Biochemist: The target is a tetratricopeptide repeat protein from Nostoc sp.

Target sequence: MNSAKTIKLLIKQVKYAENIRNYQEAEVLWLSIIKLKPDDVVAYVRLAKLLSDQNKTEAALALYQQALKIEPSVQIYTDLGIWLLGIRKPEEAIAAFQEALRLNPGHQNAAQAFNKLQHNSHDR

Starting minibinder sequence: MSDSDDEREELRARAIELLREIAEVIAGGKPSPSEVDRLVNRAINILIDSFEVIDDSEDAKAIARALFELLDELQELQQ

Predicted structure:
Amino acid sequence: MNSAKTIKLLIKQVKYAENIRNYQEAEVLWLSIIKLKPDDVVAYVRLAKLLSDQNKTEAALALYQQALKIEPSVQIYTDLGIWLLGIRKPEEAIAAFQEALRLNPGHQNAAQAFNKLQHNSHDR
Amino acid sequence: MSDSDDEREELRARAIELLREIAEVIAGGKPSPSEVDRLVNRAINILIDSFEVIDDSEDAKAIARALFELLDELQELQQ
């Protein structure tokens, strides 16, 4: 079975696993997809979200960073910034929102977050 | 009751209200991109405000987890 057919099958399987909330199986399947297609940005982001739900913070961060290395994205940087706020890392969140703004200076959520975080940092 | 307890309760109330609003939007179907942006911005503001009110507590982590999970579901509805 060639890699393209295998990846198609794994994607169908992971969507089914997520639909029935079998997140342990979904994690294994996303890892298998990454092994066969190391440049699949979606797989890295989906796996990062699953690992963050398990409090595997360092692994989730590495997966977000790998996704961004492959394809820088305003949406991924903004999601990363929000996630970093949720795990109480505001300095790293500032950097993520700043990168989102470098890609799209008009992105309102990233701009408002960056300005609010800079205001709090300045007051210290 | 201390001033920090009052600020924590106010932040928790804001978070609960926002969680209810996001859940209602999810139940109501496909939200507009501008509605999603407004809800995301409110969630970001609560997360940032929590640094001044909640030191590093399980309360802050629970709020952040609940918001992030509902925001993820909200964004999936737009796909």

Structural biologist: All structures and binding effects here are computed predictions, not experimental measurements.

Biochemist: For the first round, I'm curious whether the binder replacement N45W holds the target more firmly than the starting design does.

Structural biologist: No, much less firmly, by prediction. N45, on the binder's second helix, rests against target K116. With tryptophan there is no reliable bound arrangement, perhaps because the large ring cannot fit beside that lysine.

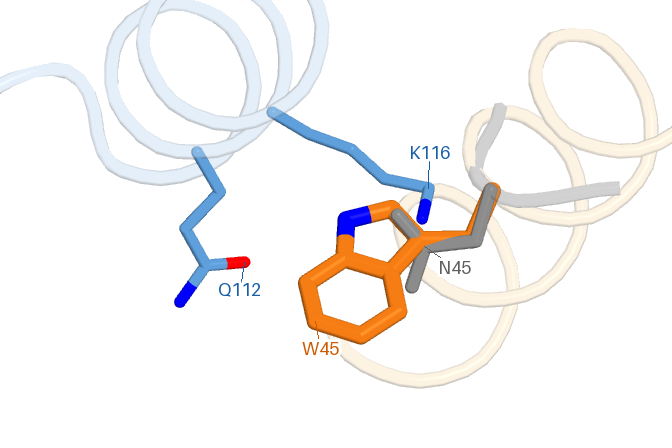
N45W near target Q112 and K116, with the old side chain gray, the new one orange and target residues blue. Each close-up shows one of several predicted models, with close polar atoms joined by dashes; some don't hold up in repeat predictions, and the text doesn't count them.

Biochemist: Does L47Y leave affinity intact?

Structural biologist: No, predicted affinity drops sharply. Binder L47, also on helix 2, makes a nonpolar contact with target L85. The tyrosine variant finds no convincing placement, suggesting that a longer, rigid side chain with a polar tip suits this patch poorly.

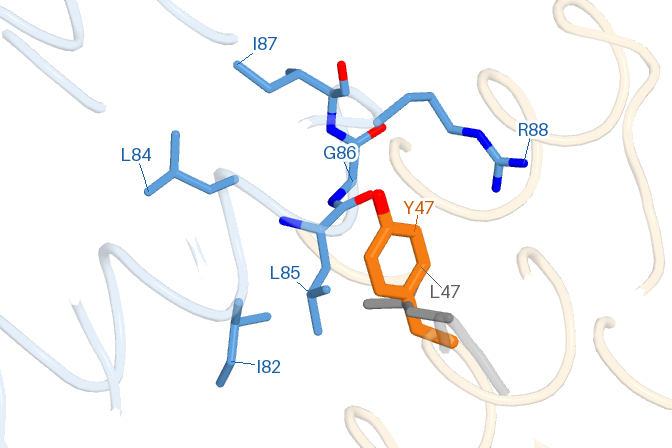
L47Y, overlaid on the earlier design's pose, near target I82, L85 and R88.

Biochemist: What's the binding outcome of I48M?

Structural biologist: A large predicted reduction. On helix 2, I48 nestles among target L85, A113, K116 and L117. Methionine is also hydrophobic, yet the docking becomes uncertain, so isoleucine's compact, branched shape probably matters.

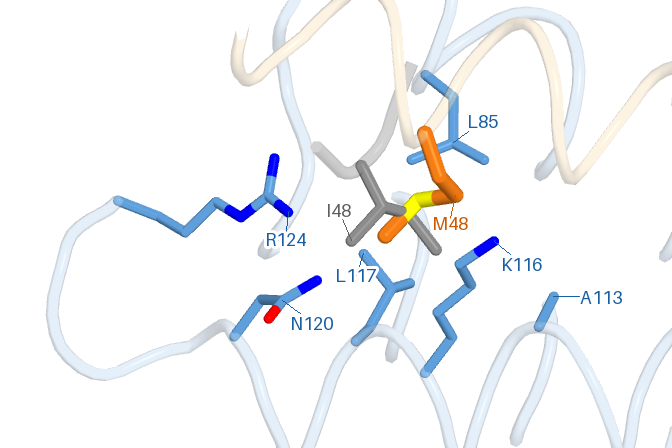
I48M among target L85, A113, K116 and L117.

Biochemist: Might you tell me if D37F makes this a weaker binder?

Structural biologist: Yes, it is predicted to be far weaker. D37, on helix 2, only grazes target N109, and with phenylalanine no dependable complex emerges. That faint original contact doesn't explain so large a loss.

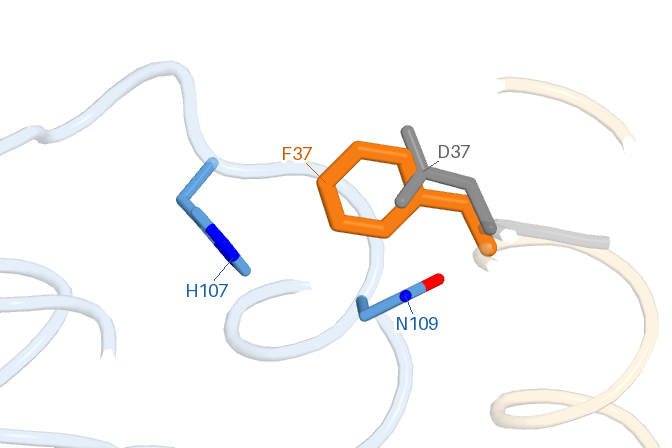
D37F, overlaid on the earlier design's pose, beside target H107 and N109.

Biochemist: Is it true that I44Y leaves binding unaffected?

Structural biologist: No, modelled binding falls steeply. I44 sits on helix 2 against target I82 and A113. Tyrosine leaves the binder without a clear placement, plausibly because its ring and hydroxyl crowd a close nonpolar fit.

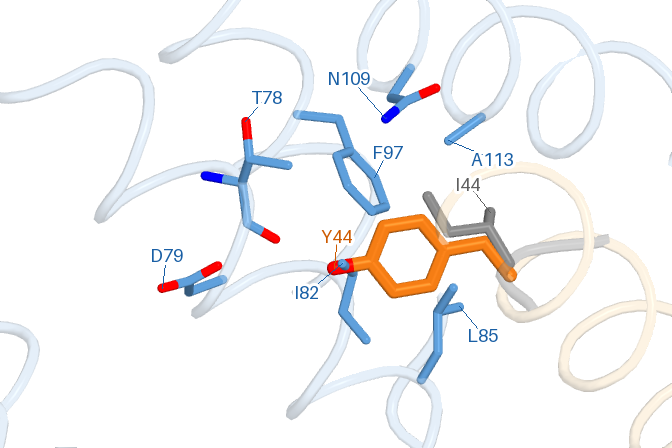
I44Y, overlaid on the earlier design's pose, near target I82, F97 and A113.

Biochemist: How should F51I rank against the best design so far?

Structural biologist: Above it in predicted binding, so F51I is carried forward. F51, on helix 2, lies against target L85, R88 and P90. Isoleucine retains the contacts with R88 and P90, while binder S50 loses a hydrogen bond to target R88. A smaller hydrophobic group may sit more comfortably, but the contacts alone don't explain the gain.

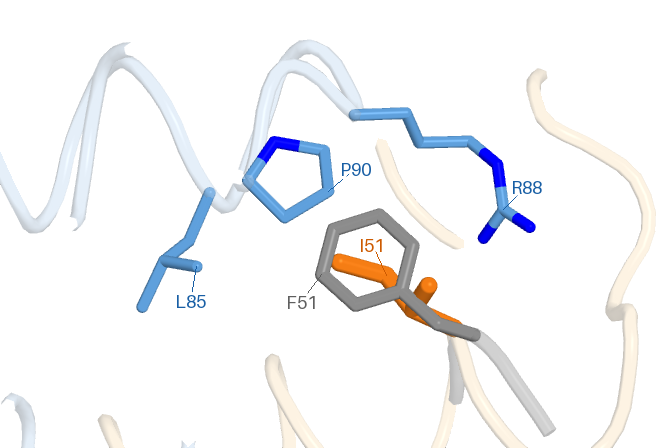
F51I beside target L85, R88 and P90.

Biochemist: Does S50M hold the target more firmly than the best design so far?

Structural biologist: Yes, far more firmly in the prediction, and it is kept alongside F51I. S50, on helix 2, now only brushes target R88, whereas M50 makes a backbone hydrogen bond to it. Binder I51 also reaches target L85, and binder D56 settles against target R88 in a salt bridge. Since methionine's bond involves the backbone, the benefit may come from reseating this stretch.

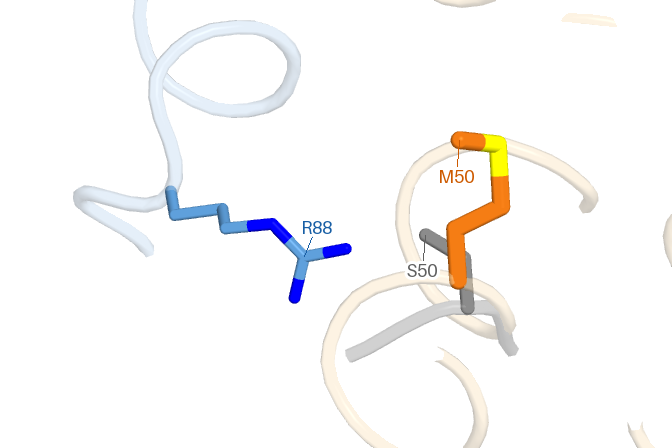
S50M beside target R88.

Biochemist: Does affinity survive I44M intact?

Structural biologist: No, computed affinity drops greatly. Methionine keeps isoleucine's contacts with target I82 and A113 and adds F97 and N109. Binder I48 gains target A113, but binder V40 loses target N109. As with tyrosine, a longer side chain seems to disturb the fit, even though this one touches more of the target.

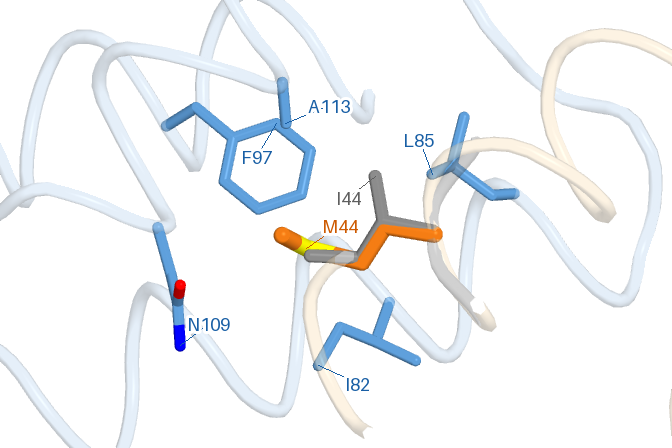
I44M among target I82, F97, N109 and A113.

Biochemist: What does E69Y do to binding?

Structural biologist: No meaningful shift is predicted, so it isn't kept. E69, on helix 3, puts a negative charge near target D53. Tyrosine leans on that aspartate instead, and binder L71 meets target I82. Removing the repulsion this way apparently isn't enough.

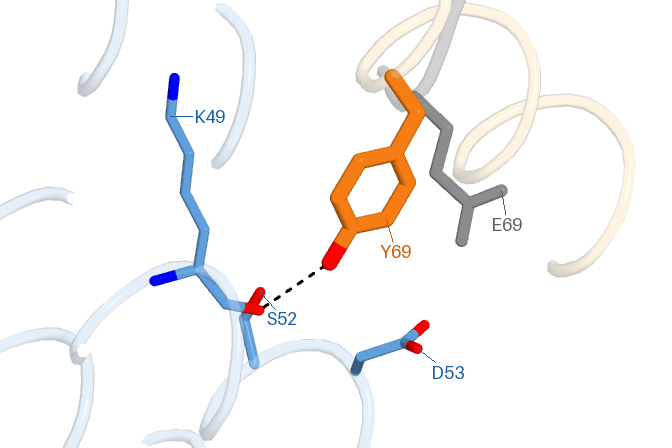
E69Y near target K49, S52 and D53.

Biochemist: I wonder whether F68E weakens the binder.

Structural biologist: It is predicted to be about equivalent, and F68 stays. That helix 3 ring rests on target K49, I82 and W83, while glutamate merely skims target I82, W83 and G86. The aromatic packing may contribute less than it appears to.

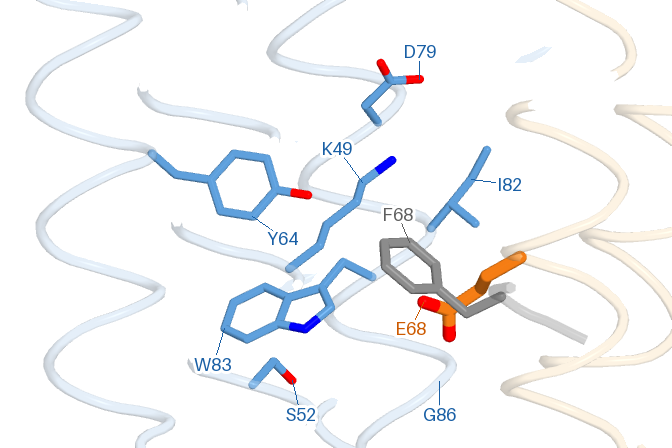
F68E near target K49, I82, W83 and G86.

Biochemist: Would E52S leave binding unaffected?

Structural biologist: No, binding is expected to drop a long way. E52, on helix 2, lies against target N120, and serine hydrogen-bonds to it instead. That bond may not make up for glutamate's reach or charge.

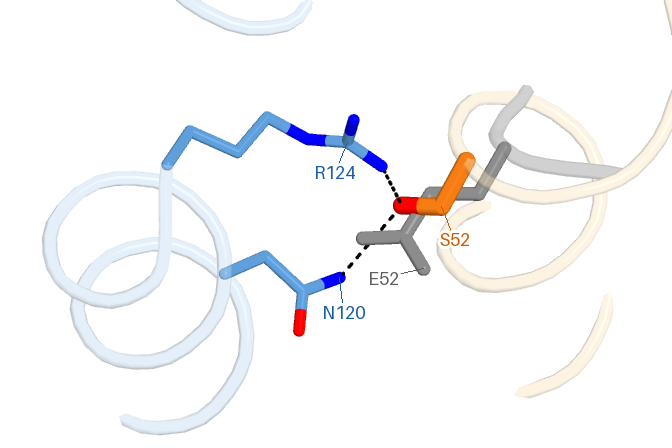
E52S near target N120 and R124.

Biochemist: Where does F68W rank against the best design so far?

Structural biologist: Far below it in predicted binding. Tryptophan keeps target W83 but trades K49 and I82 for S52. Binder R65 gains a hydrogen bond to the backbone of target D53, while binder V40 parts from target N109 and binder D56 loses its packing and salt bridge with target R88. Since glutamate is tolerated here, extra bulk may be shifting the binder.

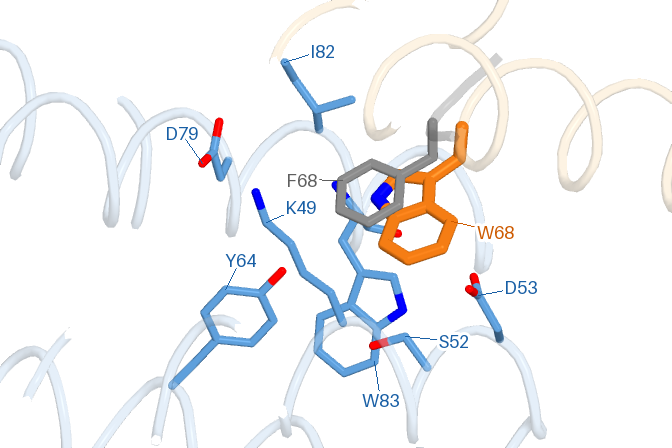
F68W near target K49, S52, I82 and W83.

Biochemist: I'd like to know whether A60L gives a firmer hold on the target.

Structural biologist: No, the modelled hold is much looser. Alanine and leucine at this helix 3 position both scarcely reach target R88. Elsewhere, binder R65 meets target D53 and binder E69 pairs with target R21. However, binder I54 loses its backbone hydrogen bond to target R88, binder F68 leaves target K49, and binder E76 loses its salt bridge to target R46. The harm looks indirect.

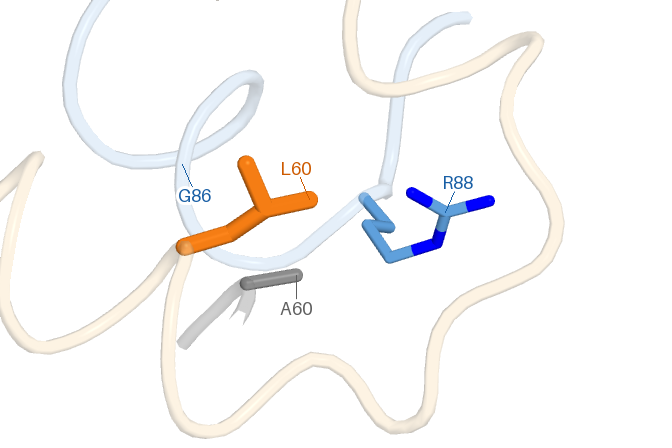
A60L beside target G86 and R88.

Biochemist: Does E73Q preserve affinity?

Structural biologist: Yes, predicted affinity is essentially intact, though the replacement isn't adopted. E73, on helix 3, forms a salt bridge with target R21, while glutamine has no lasting partner. Binder D56's bridge to target R88 and binder F68's contact with target K49 also go, so these interactions seem dispensable here.

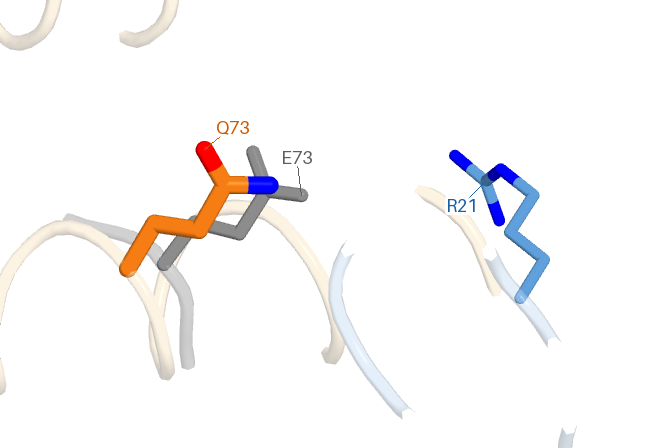
E73Q beside target R21.

Biochemist: What's the outcome for I51W?

Structural biologist: A large reduction in computed binding. Isoleucine touches target L85, R88 and P90, but tryptophan keeps only P90, and binder D56 stops resting against target R88. With phenylalanine also trailing isoleucine, the site appears to prefer a compact aliphatic group to a ring.

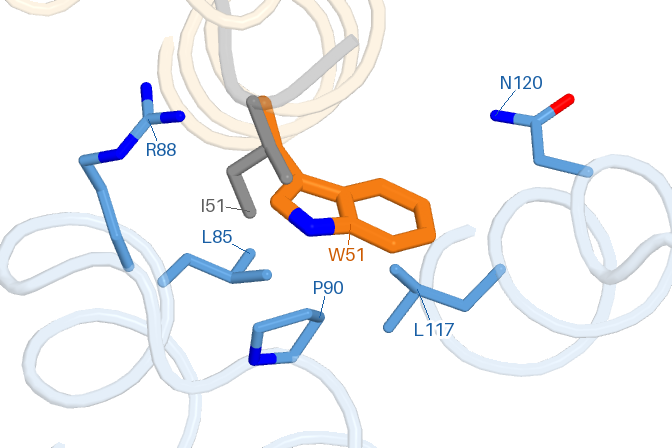
I51W near target L85, R88 and P90.

Biochemist: Can you tell me if E52V makes a weaker binder?

Structural biologist: Yes, much weaker by prediction. Valine hardly reaches target N120, where glutamate lies snugly, and target R88 loses both its backbone hydrogen bond with binder I54 and its salt bridge with binder D56. Like serine, valine is short and uncharged, and either trait could be responsible.

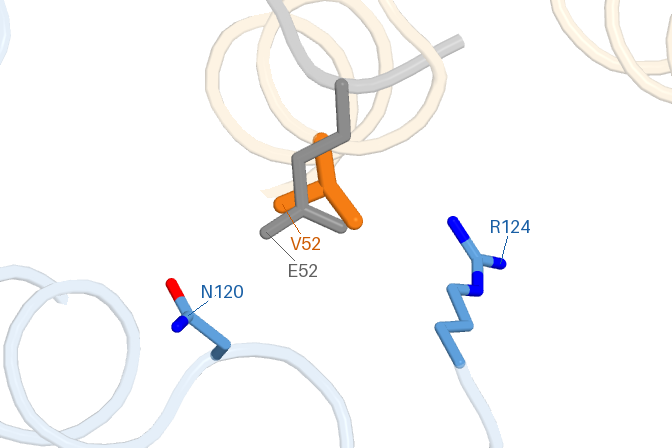
E52V near target N120 and R124.

Biochemist: Is binding unaffected by D72E?

Structural biologist: No, predicted binding drops heavily. D72, on helix 3, forms salt bridges with target R46 and K49. Glutamate instead lands near the like charge of target D79. Binder M50 and I54 also lose their backbone hydrogen bonds to target R88, and binder D56 its packing there. One extra methylene seems to misplace the charge.

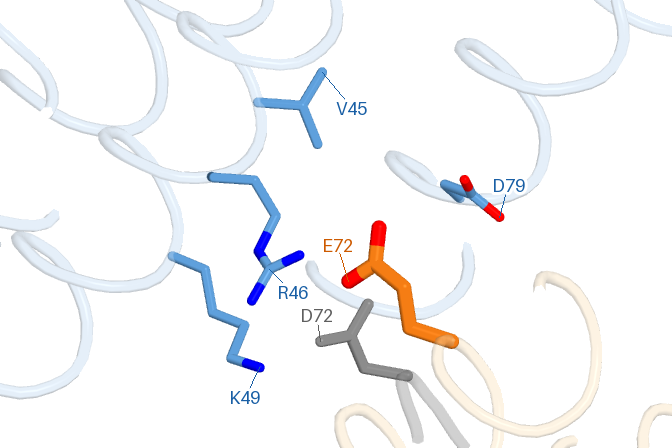
D72E among target R46, K49 and D79.

Biochemist: How does E69K rank against the best design so far?

Structural biologist: Above it in modelled binding, so it joins F51I and S50M. Lysine turns the repulsion with target D53 into a salt bridge and lies against target Y23. Target R88 loses its backbone hydrogen bonds with binder M50 and I54 and its packing with binder D56, yet the design improves. Since neutral tyrosine brings no gain, the positive charge probably matters.

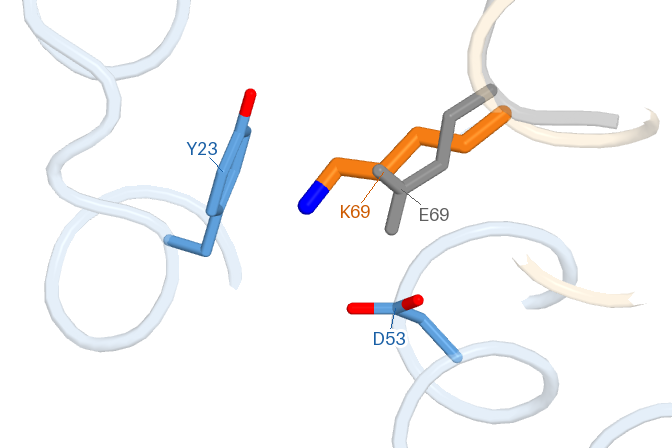
E69K beside target Y23 and D53.

Biochemist: I'm curious whether D72P binds more firmly than the best design so far.

Structural biologist: No, less firmly in the prediction, so D72 stays. Proline still touches target K49 but cannot form aspartate's salt bridges to target R46 and K49, and it may strain the helix. Binder M50 regains its backbone hydrogen bond to target R88, and binder D56 its packing, without offsetting the loss.

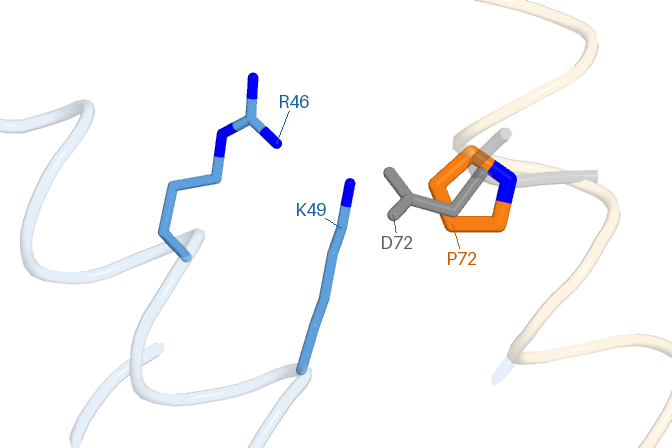
D72P beside target R46 and K49.

Biochemist: Which design is best overall?

Structural biologist: S50M+F51I+E69K, which has a confidently modelled interface and is predicted to bind far better than the start.

Its sequence: MSDSDDEREELRARAIELLREIAEVIAGGKPSPSEVDRLVNRAINILIDMIEVIDDSEDAKAIARALFKLLDELQELQQ

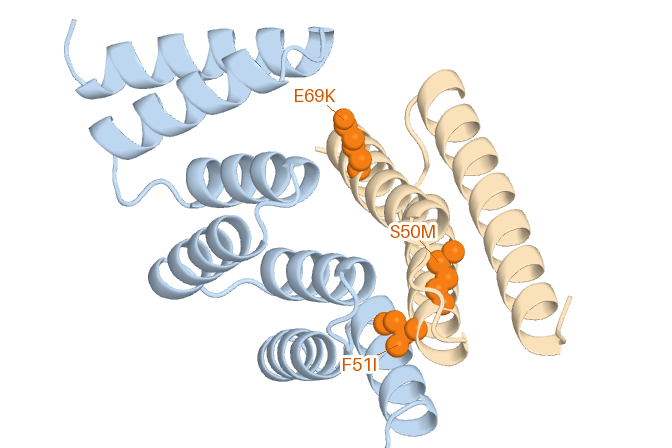
The final complex, with the target pale blue, the binder pale orange and the side chains of S50M+F51I+E69K as orange spheres.

Biochemist: What does this target want from a binder?

Structural biologist: The predictions favor compact, branched hydrophobic side chains on helix 2: binder I44, L47, I48 and I51, covering target I82, L85, P90, A113 and L117. Around them, they favor keeping binder D37, N45 and E52, with methionine at 50 near target R88. Binder N41 and D49 make polar links to target Q112 and K116, though no round tests them.

On helix 3 they favor well-placed complementary charges: binder K69 opposite target D53, and the short D72 against target R46 and K49. Binder F68 tolerates glutamate, and E73 tolerates glutamine.

They disfavor aromatic rings at binder positions 37, 44, 45, 47 and 51, methionine at 44 or 48, added bulk at 60 or 68, short neutral residues at 52, and glutamate or proline at 72. Shape and charge placement appear to matter more than simply touching more of the target.